Scientist: A phenylalanine on a helix, surrounded by largely nonpolar loops, marks this site on an ester cyclase from Alphaproteobacteria.

The target sequence is: MSKLEQALADLKAVVRLANDSVQRDGDFDLFERLYAENYIDHTPFGAFAPDREGTRQIYLTFRAAFTGWHAQIHDQIAEGDLVTTRKTYVGTHDGEFLGIAPTGCTIQFAVNDIMRVRDDRISDHWAVADALGLFRQLGVAAP

The starting minibinder, 84 residues long, is: GLEEARKAVQKALELAKNEEGADEAYSTLIELAKAFGLPGMEKYLKRKQKKLRNPESEEEVAEGMHALKMALVFFQALISALSQ

Computed backbone of the complex, before any changes:
Amino acid sequence: MSKLEQALADLKAVVRLANDSVQRDGDFDLFERLYAENYIDHTPFGAFAPDREGTRQIYLTFRAAFTGWHAQIHDQIAEGDLVTTRKTYVGTHDGEFLGIAPTGCTIQFAVNDIMRVRDDRISDHWAVADALGLFRQLGVAAP
Amino acid sequence: GLEEARKAVQKALELAKNEEGADEAYSTLIELAKAFGLPGMEKYLKRKQKKLRNPESEEEVAEGMHALKMALVFFQALISALSQ
């Protein structure tokens, strides 16, 4: 494997670890090692702060509301210091989520995101999510 | 429509910066829940607002402020999703 191929694989591995060990498994000691202190979420979910603490709270919020919360990673593409991930989040709505009482439904929704990785730490995040699909599965009546 | 809803959320965000604005922020979001046809959210917000008006502890104040922030997250995410 060339040095470039290995470097890109290492970037993908950091991002996969964040999805699997932090978001799925709840390893927030690892979260502090994987996310840069100056991390910026450029597309924060709702009114969460666009920094590392805001992202910790996003992950805690989803994990508390959904049993079996995880991302099914379909593709990862890396170029330069950026990793794009095409994924589907899955979980069962057994806890209160943003004021929505538990429905017992198993939900799934698509997310595509880009993470910048520098010095083996995630420094930036951009995402597009099928949030309307999520809310519809939760029984939220939208106009 | 959505622009009115967006303005309502921004007003509630400003009001929710401190405890003094929290009651008005709740009232703003309750009206927004009515406008979106979300009776479950309306009931939830009314219950939380009532408790924040007559708290029995600092923990109940913190819970009321947290619930307000979560409701703001919900509406901002919903409006963003409807705008796509």

How do they fit together?

Colleague: Every structure and binding effect here is computed, not measured. The binder's fourth helix lies against that phenylalanine, Phe135, and reaches the target loops around Phe45, Leu98 and Val140. Its second and third helices and the loop between them add further contacts. Each round changes the parent sequence, meaning the best design so far.

Scientist: The first change is F36M, in the binder's second helix, where Phe36 rests on the target's Pro143. What happens?

Colleague: Predicted affinity rises, and F36M enters the parent sequence. Met36 has no lasting contact with the target, so the contacts don't explain the gain.

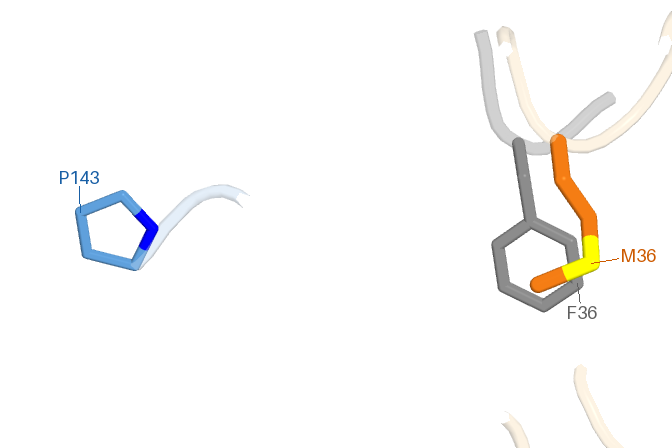
F36M beside the target's Pro143, with the old side chain in gray, the new one in orange and the target's residues in blue. Throughout, dashed lines are the polar contacts of just the one model drawn; the text follows the consensus of the predictions, so the two can differ.

Scientist: Leu78, on the binder's fourth helix, lies against the target's Phe135. What does L78I do?

Colleague: It scores below the parent sequence, so leucine stays. Ile78 still meets Phe135, and binder Leu82 gains contact with target Pro143. Isoleucine branches next to the backbone, which may suit this helical position less well.

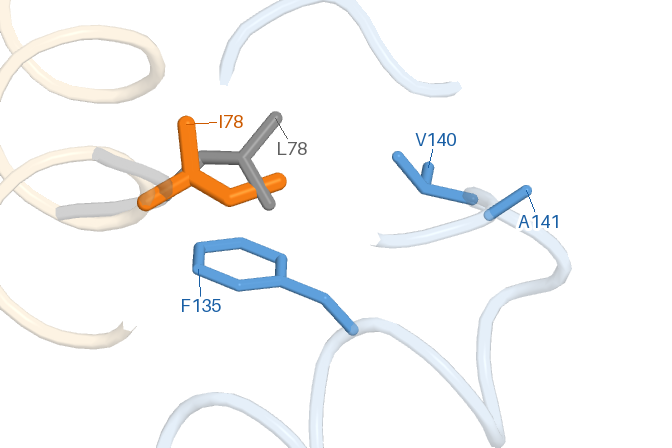
L78I with the target's Phe135, Val140 and Ala141.

Scientist: In the binder's loop, Leu38 now only grazes the target's Val140. How about L38Q?

Colleague: It is predicted to stabilize the complex and is carried forward. Gln38 hydrogen-bonds to the backbone of target Ala141. Binder Leu82 also reaches target Pro143, while binder Gln76 loses its hydrogen bond to the backbone of target Ala47. An amide that pairs with backbone is probably worth more here than a marginal nonpolar contact.

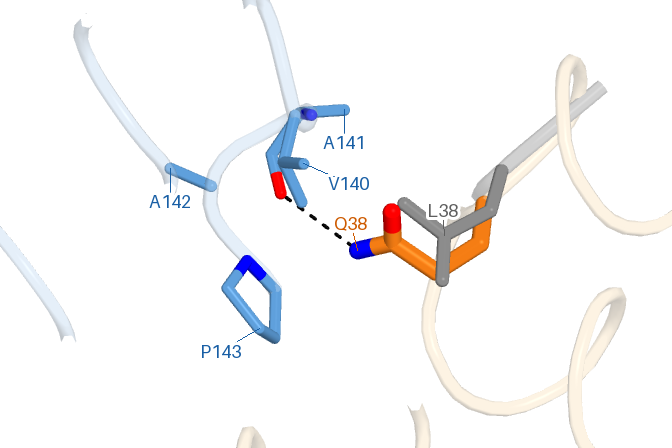
L38Q beside the target loop from Val140 to Pro143.

Scientist: Phe74, on the binder's fourth helix, sits among the target's Leu98, Ile100, Phe135 and Val140. What comes of F74R?

Colleague: Predicted affinity falls sharply, and Phe74 stays. The variant cannot be placed reliably on the target. The likely trouble is putting a charged group where an aromatic ring fills a hydrophobic pocket.

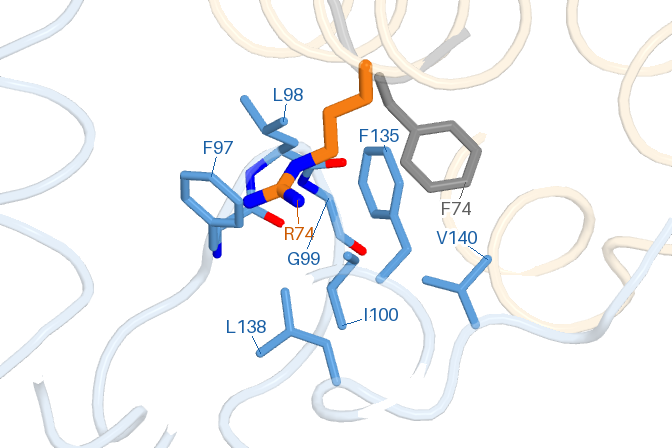
F74R laid onto the earlier design's pose, with target residues including Leu98, Ile100, Phe135 and Val140.

Scientist: On the same helix, Leu72 just brushes the target's Ala47. And L72K?

Colleague: Its predicted affinity is lower, so it is dropped. Lys72 settles against Ala47, and binder Gln76 regains its hydrogen bond to that residue's backbone. These added contacts leave the decline unexplained.

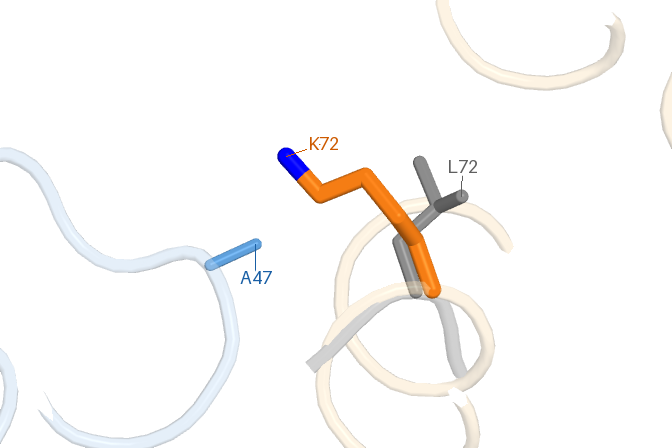
L72K next to the target's Ala47.

Scientist: Tyr44, on the binder's third helix, hydrogen-bonds to the target's Glu96 and lies against both it and Gly99. How does Y44H fare?

Colleague: It scores far below the parent sequence, which keeps tyrosine. The binder adopts a different pose, with His44 making no consistent target contact. Histidine is shorter and presumably cannot reproduce both the hydroxyl's reach to Glu96 and the ring's fit against the loop.

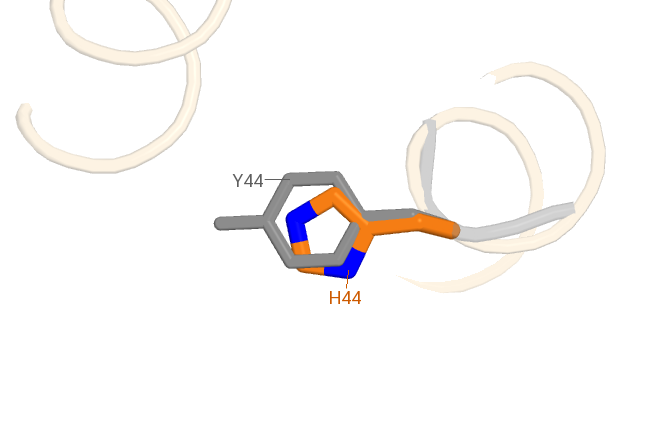
Y44H with the old binder laid onto the new pose and no target residue near enough to be drawn.

Scientist: Back to the binder's Leu78, against the target's Phe135. What about L78Q?

Colleague: That is predicted to destabilize the complex greatly, and it is not kept. No dependable binding arrangement emerges. A polar amide is probably a poor partner for the phenyl ring, since burying it costs hydrogen bonds to water.

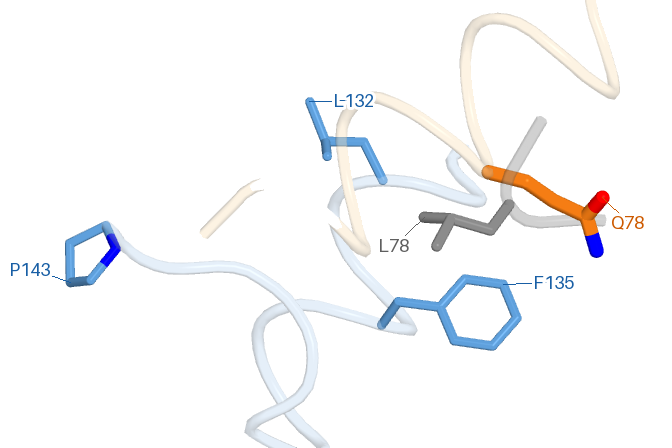
L78Q with the target's Leu132, Phe135 and Pro143.

Scientist: The binder's Met36 makes only glancing contact with the target's Pro143. Where does M36I land?

Colleague: Predicted affinity is essentially unchanged, so methionine remains. Ile36 skims Pro143 just as lightly, which suggests that this peripheral position has little preference between the two nonaromatic side chains.

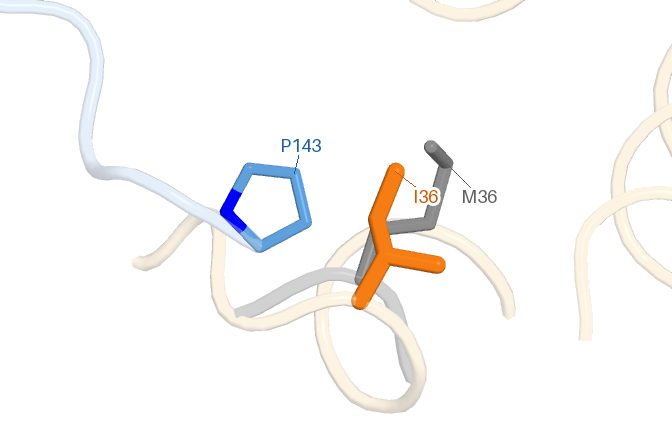
M36I near the target's Pro143.

Scientist: This round is Q76Y, on the binder's fourth helix, where Gln76 touches the target's Gly46. What is the result?

Colleague: Predicted affinity falls, and glutamine stays. Tyr76 covers the target's Ala47 as well as Gly46, so lost contact is not the explanation. Perhaps a bulky ring suits this stretch of small residues less well than a flexible amide.

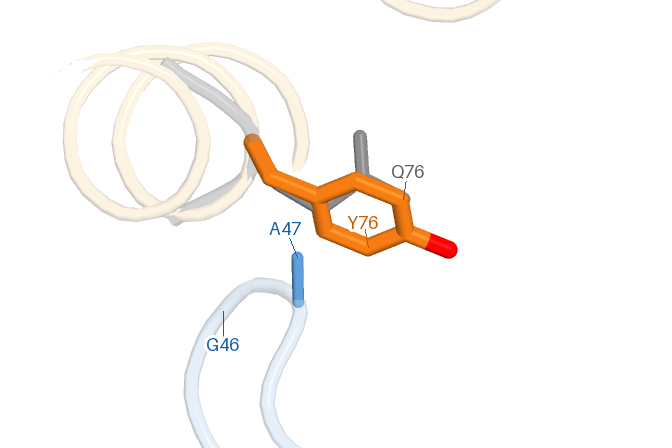
Q76Y beside the target's Gly46 and Ala47.

Scientist: What of F74I, given that the binder's Phe74 contacts the target's Leu98, Ile100, Phe135 and Val140?

Colleague: Predicted affinity is much lower, and the parent sequence stands. There is no trustworthy pose to inspect. Being hydrophobic is apparently not enough, and the pocket seems to need the reach and flat shape of the ring.

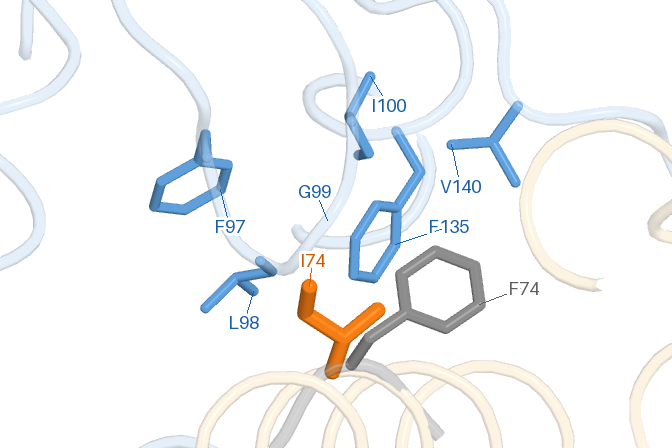
F74I laid onto the earlier design's pose, with the target's Phe97 to Ile100, Phe135 and Val140.

Scientist: Its neighbor on the binder, Val73, touches the target's Phe45, Ala47, Phe48 and Leu98. What follows from V73M?

Colleague: The change is predicted to destabilize the complex and is set aside. Met73 retains only Ala47 and Phe48. Binder Met70 also loses target Phe48, and binder Gln76 loses target Gly46. The longer side chain may be nudging the helix away from this loop.

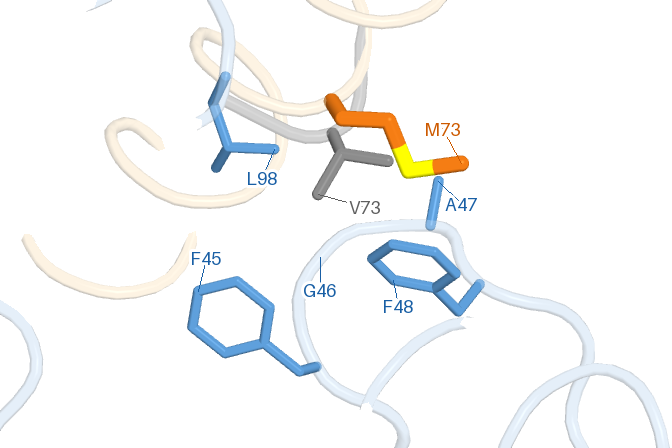
V73M with the target's Phe45 to Phe48 and Leu98.

Scientist: And V73S, replacing that same valine between the target's Phe45 loop and Leu98?

Colleague: Predicted affinity is higher, so V73S joins the parent sequence. Ser73 fits against the target's Gly46 and Phe48 and hydrogen-bonds to the backbone of Ala47, although binder Phe74 loses contact with target Leu98. A small hydroxyl-bearing side chain likely satisfies the loop's backbone without crowding it.

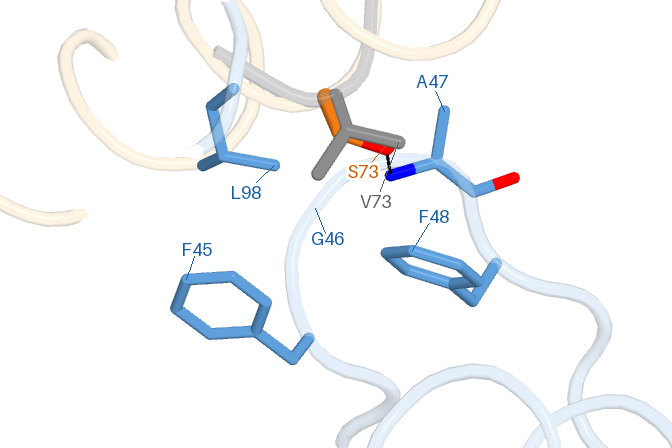
V73S with the target's Phe45, Gly46, Ala47, Phe48 and Leu98.

Scientist: Near the end of the binder's fourth helix, Ala81 meets the target's Ala131 and Leu132. What does A81R do?

Colleague: It scores far below the parent sequence, so alanine is retained. The binder's placement becomes uncertain. The two helices probably approach too closely here to admit a long, charged side chain.

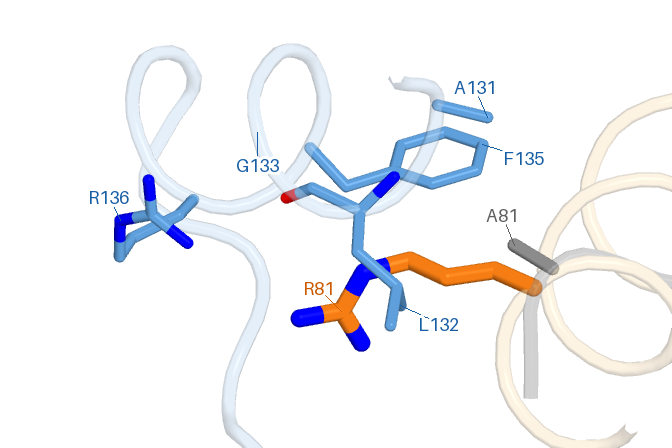
A81R laid onto the earlier design's pose, with target residues including Ala131, Leu132, Phe135 and Arg136.

Scientist: How does L78M compare, where the binder's leucine rests on the target's Phe135?

Colleague: It scores about level with the parent sequence, which keeps Leu78. Met78 holds Phe135 and reaches the target's Pro143. Binder Gln76 gains target Ala47, while binder Ala81 loses target Ala131. Taken with isoleucine and glutamine, this suggests a preference for a nonpolar side chain that doesn't branch next to the backbone.

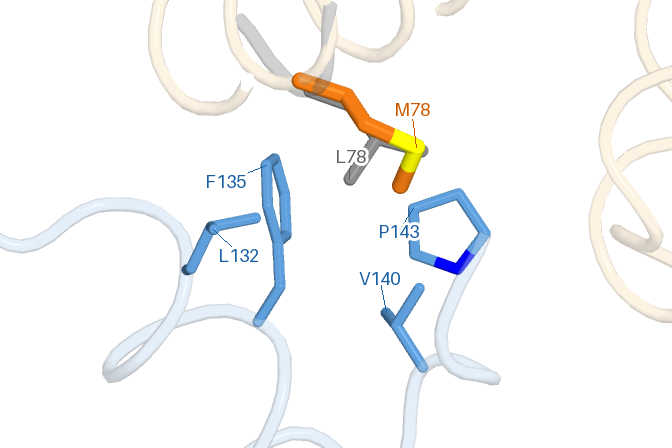
L78M among the target's Leu132, Phe135, Val140 and Pro143.

Scientist: The binder's Phe74 now touches the target's Ile100, Phe135 and Val140. What happens with F74N?

Colleague: Predicted affinity falls steeply, and the change is discarded. No convincing pose is found. Asparagine is small and polar, and like arginine and isoleucine it lacks the aromatic ring that appears to anchor the binder.

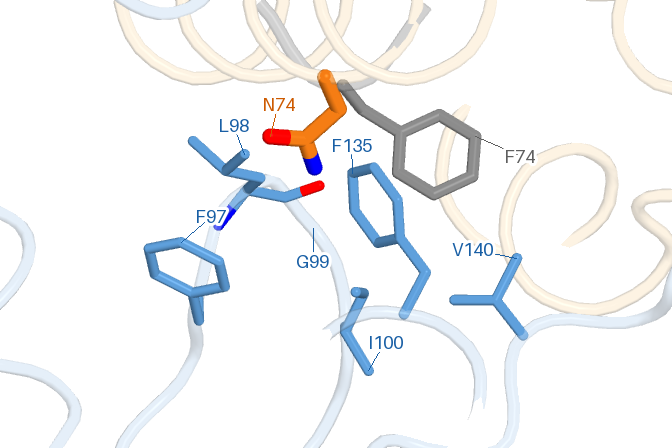
F74N laid onto the earlier design's pose, with target residues including Ile100, Phe135 and Val140.

Scientist: In the binder's loop, Gln38 hydrogen-bonds to the backbone of the target's Ala141. What about Q38I?

Colleague: It scores below the parent sequence, so Gln38 stays. Ile38 leans on target Val140, and binder Phe74 recovers target Leu98. Those nonpolar contacts apparently don't repay the lost hydrogen bond.

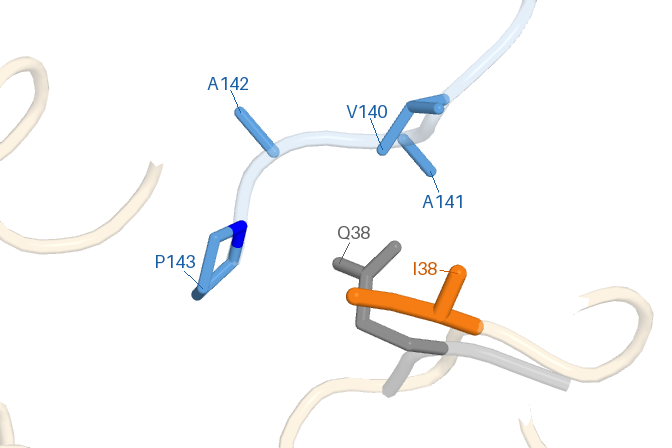
Q38I beside the target's Val140, Ala141, Ala142 and Pro143.

Scientist: And Q38F, at that same glutamine bonded to the target's Ala141?

Colleague: Predicted affinity is lower, and glutamine is kept. Phe38 contacts target Val140, and binder Phe74 again regains target Leu98. Leucine, isoleucine and phenylalanine all lack a side-chain hydrogen-bonding group, which plausibly explains why each trails glutamine.

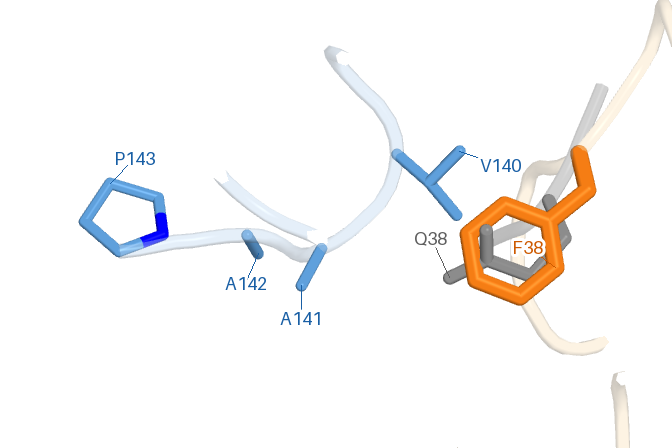
Q38F beside the target loop from Val140 to Pro143.

Scientist: Which design ranks highest overall?

Colleague: The one carrying F36M+L38Q+V73S. Its predicted affinity is far higher than the starting design's, and its interface is modelled with confidence.

Its sequence is: GLEEARKAVQKALELAKNEEGADEAYSTLIELAKAMGQPGMEKYLKRKQKKLRNPESEEEVAEGMHALKMALSFFQALISALSQ

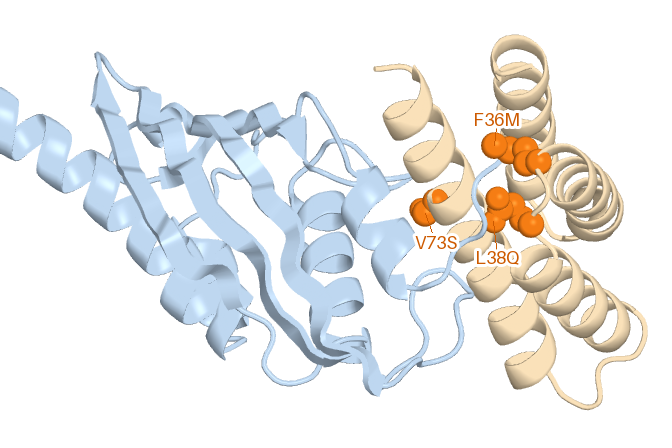
The whole final complex, with the target in pale blue, the binder in pale orange and the side chains that differ from the start as orange spheres.

Scientist: So what does this target want from a binder?

Colleague: The predictions favor a closely fitted nonpolar center. On the binder, that means an aromatic ring at position 74 against the target's Ile100, Phe135 and Val140, leucine or methionine at 78 against Phe135, and a small residue such as alanine at 81, facing the target's Ala131 and Leu132. The binder's Met41, Met70, Ala77 and Leu82 also make contact, though no round tests them.

Around that center, they favor hydrogen bonds to the target's loops: binder Tyr44 to target Glu96, binder Ser73 to the backbone of target Ala47, and binder Gln38 to the backbone of target Ala141. At binder position 36, methionine is preferred to phenylalanine, and isoleucine serves about as well as methionine.

The largest predicted losses come from removing the binder's ring at 74, or from placing histidine at 44, glutamine at 78 or arginine at 81. The predictions also disfavor nonpolar residues at 38, methionine at 73 and isoleucine at 78. Extra contact alone is a poor guide, since lysine at 72 and tyrosine at 76 both touch more of the target while predicted affinity falls.